The binder covered a surface of helices and flanking loops on a bacterial protein of the PD-(D/E)XK nuclease superfamily, where aliphatic and aromatic side chains lay among polar and charged ones. All structures and binding outcomes described here were predicted by computation, and none was measured in an experiment.

Target sequence: MIQNEISYYEEFSKKFSQYLNTYLGDNYSVFYSCNKTLDFIIYDLEKQSGITIKEEGIYIPKLKVDIVFAIINPDKKVRLILIEAKYLNQLSLKDYSQLVGYLQVAKTIDLGLLLLIQKGMSSNKLSNDFQEIVRLKKLPMDWFIDMKKINEQYNFKTGIINYLPAGGIDWIDTADINGISSFEELAEILRM

Starting sequence of the 64-residue minibinder: MEEIFKSLPKEEQLAVLANGYFVAAVVEEQGDERAKKFARDFLRKAIEKAPNKEKVKILIEQYL

The binder's second helix ran along the target's helices, and the following loop reached the target loop spanning Tyr59 to Lys64. Its third and fourth helices added contacts, including several with target Trp143 and Phe144. Each mutant was compared with the parent sequence, meaning the best design up to that point, and a change was kept only if it improved on that sequence.

The first mutant had histidine in place of Arg34, a third-helix residue that rested against target Tyr59. Predicted binding was essentially unchanged. Histidine met the same tyrosine, suggesting that an imidazole ring could serve there as well as arginine.

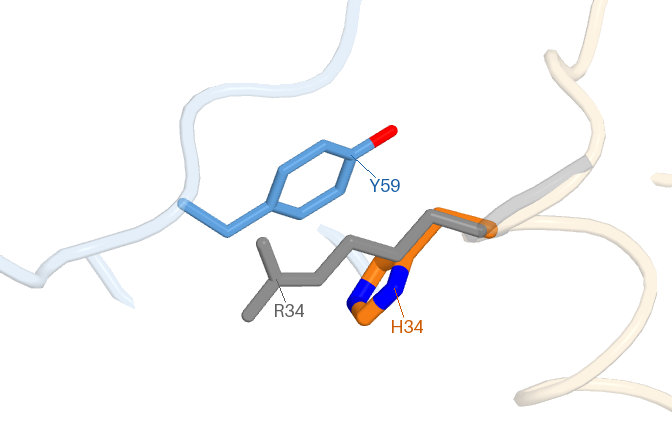
Histidine (orange) in place of binder Arg34 (gray), with target Tyr59 (blue). In every panel, a dashed line is a polar contact in that particular model; the discussion ignores those that don't recur across predictions.

Lysine in place of Tyr21 removed a second-helix ring that lay against target Leu93 and Lys94. This change was predicted to diminish binding. The mutant could not be placed reliably on the target, but lysine plausibly offered less packing surface and brought a positive charge near that of Lys94.

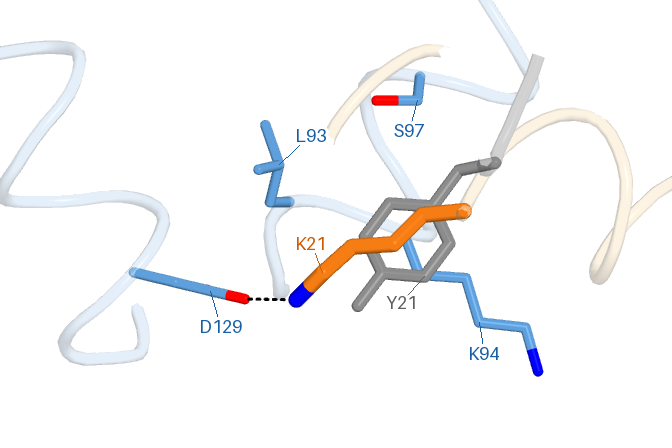
Lysine in place of binder Tyr21, with target Leu93, Lys94, Ser97 and Asp129.

In the fourth helix, tryptophan in place of Val56 enlarged a side chain that touched target Trp143. Predicted binding diminished. No dependable arrangement of the complex emerged, so crowding by the large indole was only a possible explanation.

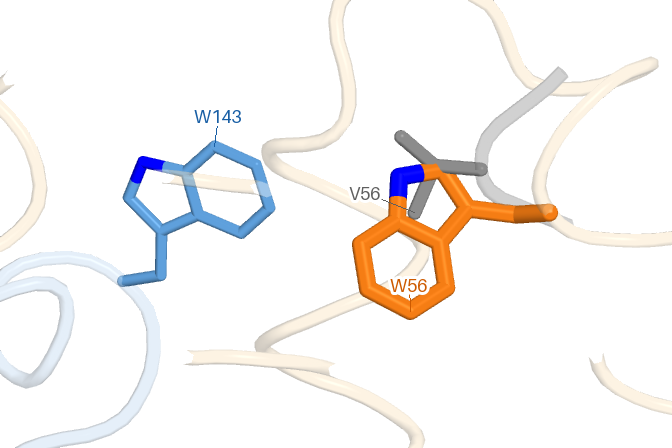
Tryptophan in place of binder Val56, overlaid on the parent's pose beside target Trp143.

Methionine in place of Leu14 altered a second-helix contact with target Glu132 and Ile133. Modelled binding stayed about level. Methionine touched target Asp129, Glu132 and Leu136, apparently trading one set of packing contacts for a comparable one.

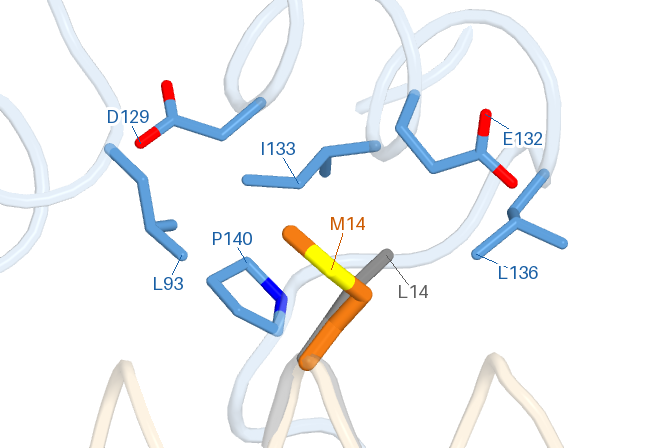
Methionine in place of binder Leu14, with target Asp129, Glu132, Ile133 and Leu136.

A turn earlier, methionine in place of Glu11 removed a charged side chain lying against target Leu136. The change made little difference to predicted binding. Methionine reached target Lys138 and Pro140 instead, and its greater hydrophobicity seemed to bring no net advantage.

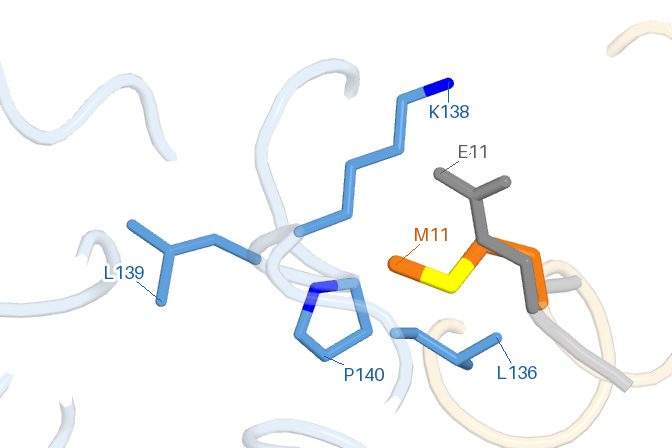
Methionine in place of binder Glu11, with target Leu136, Lys138 and Pro140.

The next mutant carried asparagine in place of Phe42, whose ring extended from the third helix to target Phe144. It was predicted to boost binding and became the parent sequence. Asn42 formed a hydrogen bond with target Gln104. Elsewhere, binder Asp32 gained contact with target Pro61 and a hydrogen bond to the backbone of target Lys62, while binder Glu12 left target Trp143. The small amide probably suited its polar neighbor and may have let the binder settle toward the target loop.

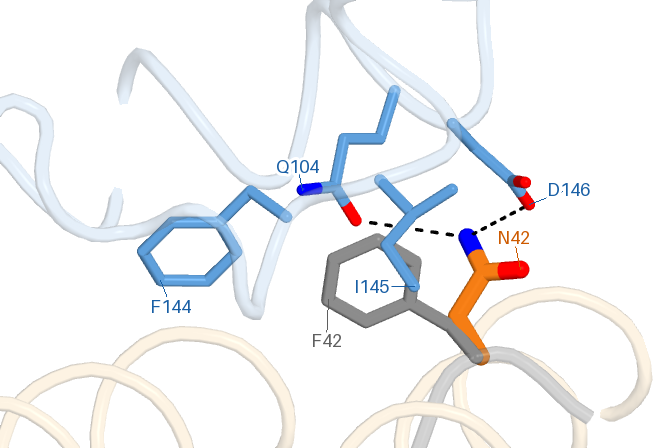
Asparagine in place of binder Phe42, with target Gln104 and Phe144.

Phenylalanine in place of Ala18 put a ring where a second-helix methyl group had met target Leu93, Met141 and Phe144. Binding was predicted to diminish. The ring touched target Leu93, Tyr96, Ser97, Val100, Pro140 and Met141, and binder Glu12 regained target Trp143, but binder Leu14 lost target Ile133. The added bulk may have shifted the helix, at a cost that the new contacts did not repay.

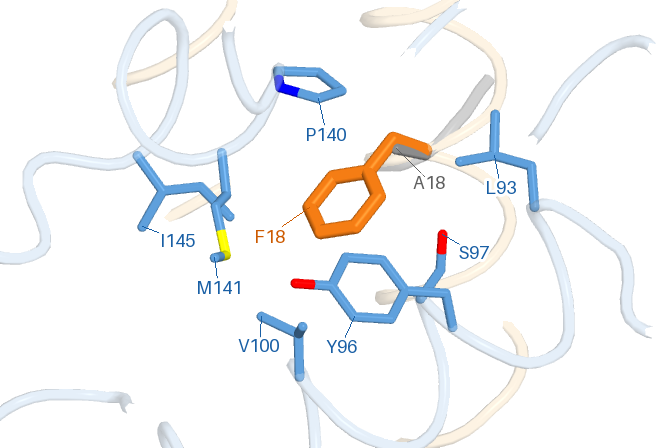
Phenylalanine in place of binder Ala18, with target Leu93, Tyr96, Ser97, Val100, Pro140 and Met141.

Valine in place of Ala46 added branching to a third-helix residue beside target Trp143. The calculation indicated diminished binding. Valine still touched Trp143, but binder Gln30 lost its hydrogen bond to the target Lys64 backbone, along with its hydrogen bond and packing with target Tyr102. A β-branched residue is less suited to a helix than alanine and may have disturbed the seating of the binder's loop.

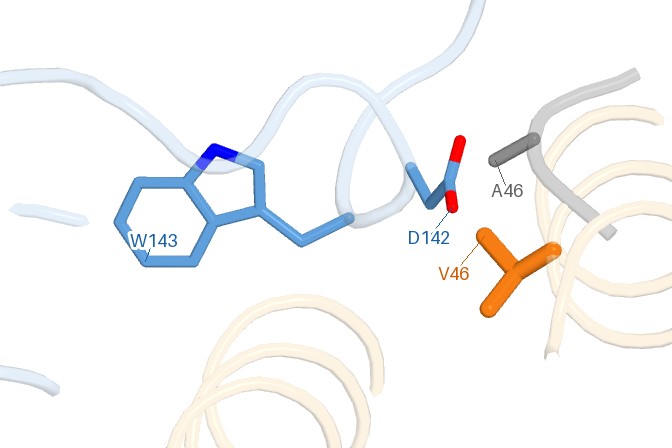
Valine in place of binder Ala46, with target Asp142 and Trp143.

Asparagine in place of Val26 introduced an amide where the second helix met target Gly101 and Tyr102. This mutant was predicted to diminish binding, and its position on the target was uncertain. Valine probably provided a close nonpolar fit, whereas an amide there would have had to shed water and find hydrogen-bond partners.

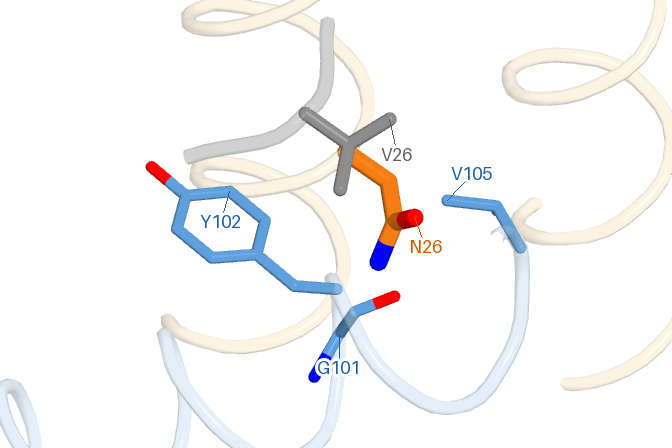
Asparagine in place of binder Val26, with target Gly101, Tyr102 and Val105.

Alanine in place of Phe22 removed a second-helix ring that contacted target Gly101, Gln104 and Phe144. The change was predicted to boost binding greatly, and it joined Asn42 in the parent sequence. Ala22 sat against target Ser97, and the backbone of binder Ala18 gained a hydrogen bond to that serine. The ring had probably held the helices apart, while a methyl group allowed a closer approach.

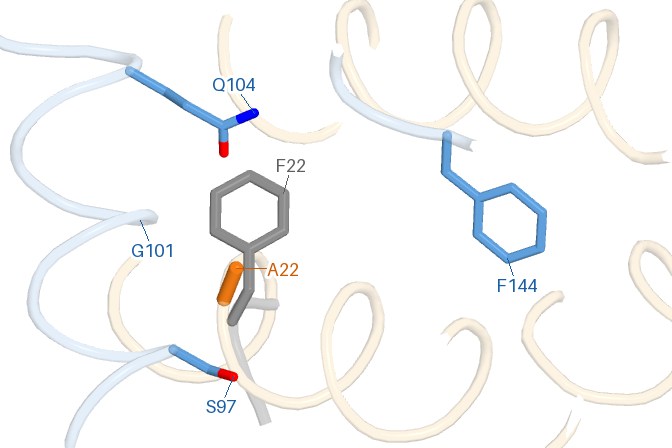
Alanine in place of binder Phe22, with target Ser97, Gly101, Gln104 and Phe144.

Asparagine in place of Asp32 neutralized a loop residue that lay against target Tyr59 and Lys62 and formed hydrogen bonds with the tyrosine and the lysine's backbone. Predicted binding diminished sharply. Of these contacts, asparagine kept only the hydrogen bond to Tyr59. Binder Gln30 also lost its packing with target Tyr102, although binder Glu11 and Glu12 gained contacts with target Trp143. The carboxylate, with its charge and two acceptor oxygens, seemed to secure the loop in a way the similarly shaped amide could not.

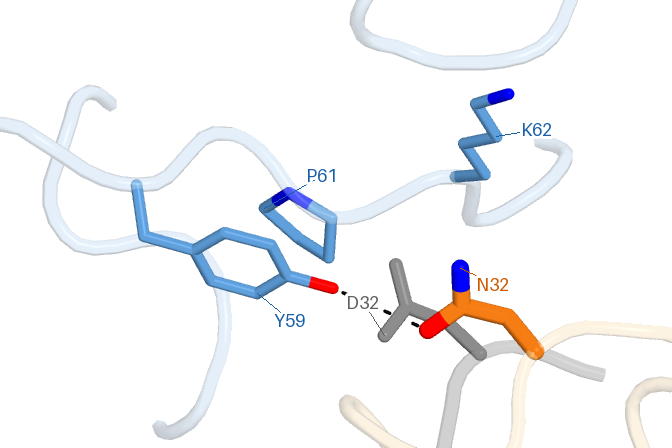
Asparagine in place of binder Asp32, with target Tyr59, Pro61 and Lys62.

Leucine in place of Asp32 set a nonpolar side chain at the same site beside target Tyr59 and Lys62. This too was predicted to diminish binding greatly. The model gave no trustworthy placement, but leucine's side chain cannot form hydrogen bonds, so the result was consistent with a need for the carboxylate.

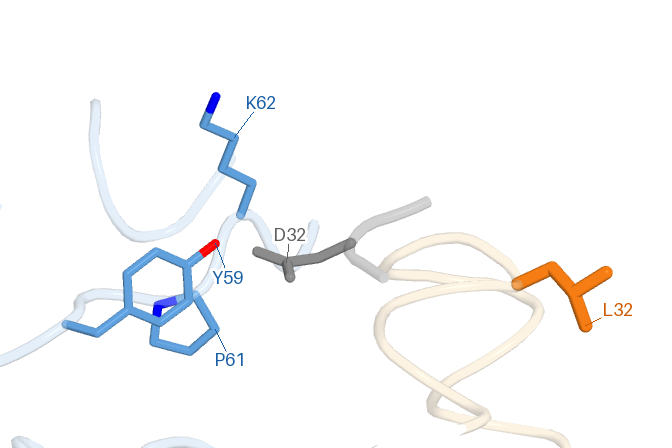
Leucine in place of binder Asp32, overlaid on the parent's pose beside target Tyr59, Pro61 and Lys62.

Serine in place of Ala15 added a hydroxyl where the second helix touched target Pro140, Trp143 and Phe144. Computed binding hardly moved. Serine retained only Pro140, while binder Lys49 gained a contact with target Ile145 that may have offset the loss.

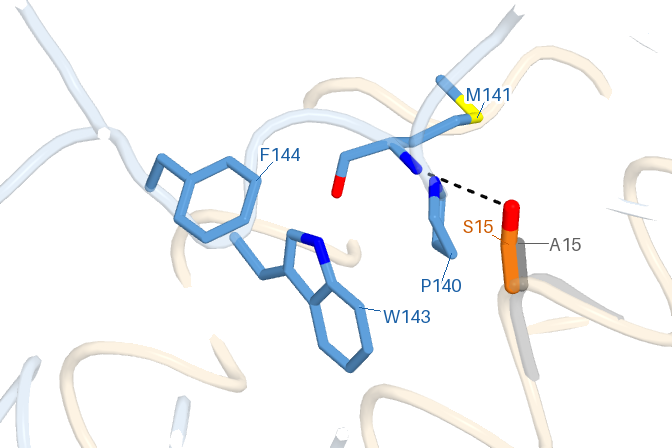
Serine in place of binder Ala15, with target Pro140, Trp143 and Phe144.

Another mutant had glutamine in place of Ala46, which in the current parent sequence rested on target Phe144. The prediction was for much the same binding. Glutamine formed a hydrogen bond to the backbone of target Asp142. Its flexible, helix-compatible chain may have been easier to accommodate than valine, although the two were tested in different parent sequences.

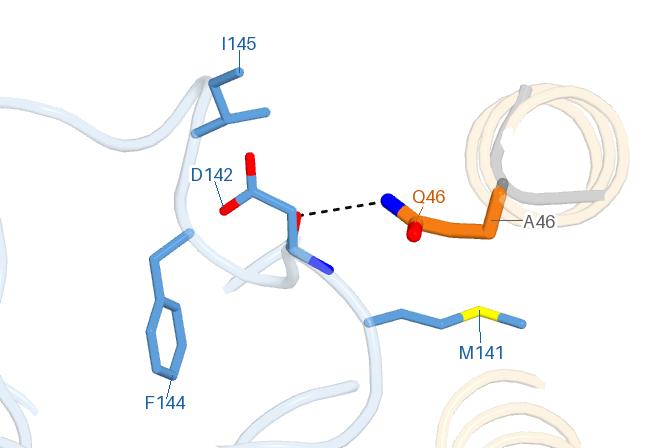
Glutamine in place of binder Ala46, with target Asp142 and Phe144.

Early in the third helix, serine in place of Ala35 altered a residue that only grazed target Pro61, Leu63 and Val105. Diminished binding was predicted. Serine brushed target Tyr59, Pro61 and Val105, but binder Val26 lost target Tyr102, and binder Gln30 lost its hydrogen bonds to that tyrosine and the target Lys64 backbone. A hydroxyl in these largely nonpolar surroundings may have unsettled the neighboring loop.

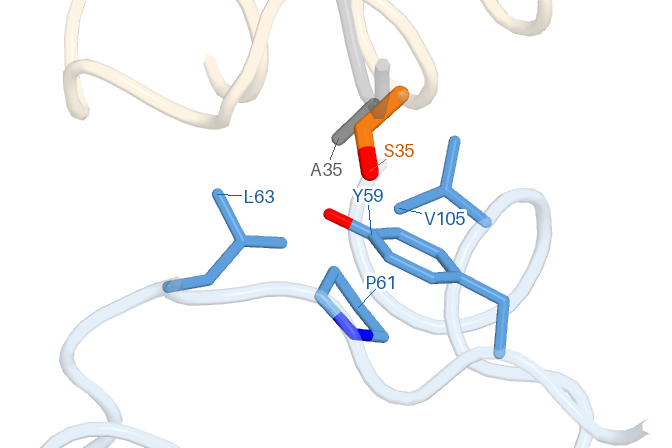
Serine in place of binder Ala35, with target Tyr59, Pro61, Leu63 and Val105.

Leucine in place of Ile60 changed a residue of the binder's fourth helix that had no persistent contact with the target. It was predicted to boost binding and was carried forward. Leucine made no lasting contact either, so the interface did not explain the gain. Better helix formation or packing within the binder was a possible cause.

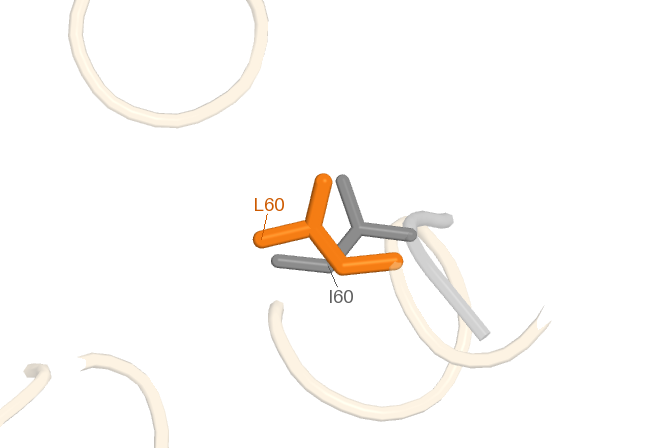
Leucine in place of binder Ile60, with no target residue near enough to be shown.

Glutamine in place of Ala25 lengthened a second-helix side chain that touched target Gln98. Modelled binding diminished. The glutamine packed against and formed hydrogen bonds with both target Gln98 and Tyr102, but binder Tyr21 lost target Leu93. Making room for the longer chain probably cost more than its hydrogen bonds returned.

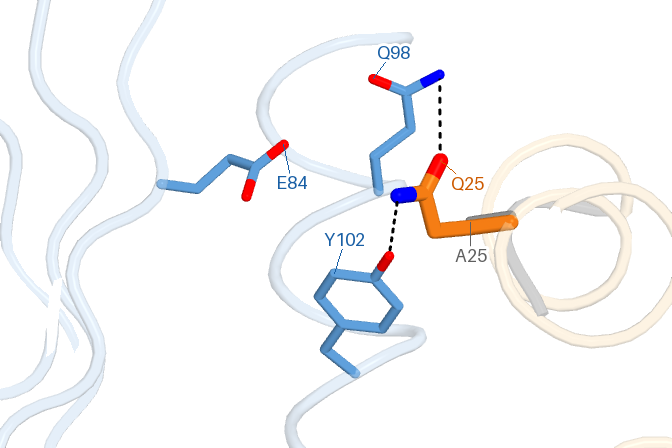
Glutamine in place of binder Ala25, with target Glu84, Gln98 and Tyr102.

The best design combined alanine in place of Phe22, asparagine in place of Phe42 and leucine in place of Ile60. Together these changes were predicted to boost binding greatly over the starting sequence.

Final sequence: MEEIFKSLPKEEQLAVLANGYAVAAVVEEQGDERAKKFARDNLRKAIEKAPNKEKVKILLEQYL

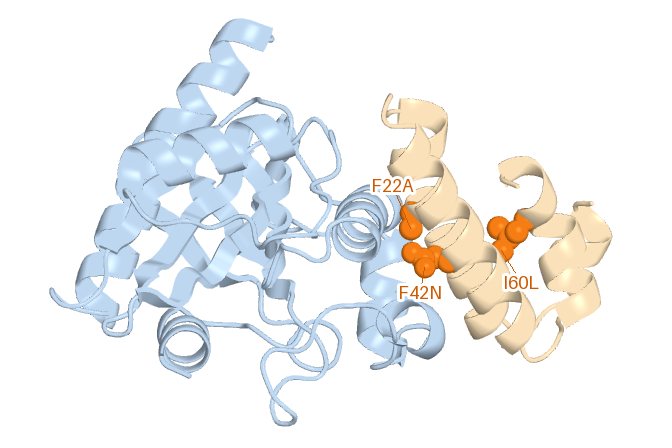
The final complex, with the target in pale blue, the binder in pale orange and the side chains that differ from the start as orange spheres.

Against this target, the predictions favored a second helix with small side chains at binder positions 18, 22 and 25, facing target Leu93, Ser97 and Gln98. Flanking these alanines, they favored aromatic Tyr21 against target Leu93 and Lys94, and nonpolar Val26 against target Tyr102 and Val105. In the binder's loop, the preferred residue at 32 was aspartate, hydrogen-bonded to target Tyr59 and the Lys62 backbone, with binder Gln30 engaging target Tyr102 and the Lys64 backbone. Binder position 42 did better with a small amide toward target Gln104, and position 60, away from the interface, with leucine.

Binder positions 11, 14, 15 and 34 tolerated the alternatives tried. The features to avoid, by these predictions, were bulk at 18, 22, 25 or 56, phenylalanine at 42, lysine at 21, polar replacements at 26 or 35, valine at 46 and, above all, loss of the carboxylate at 32.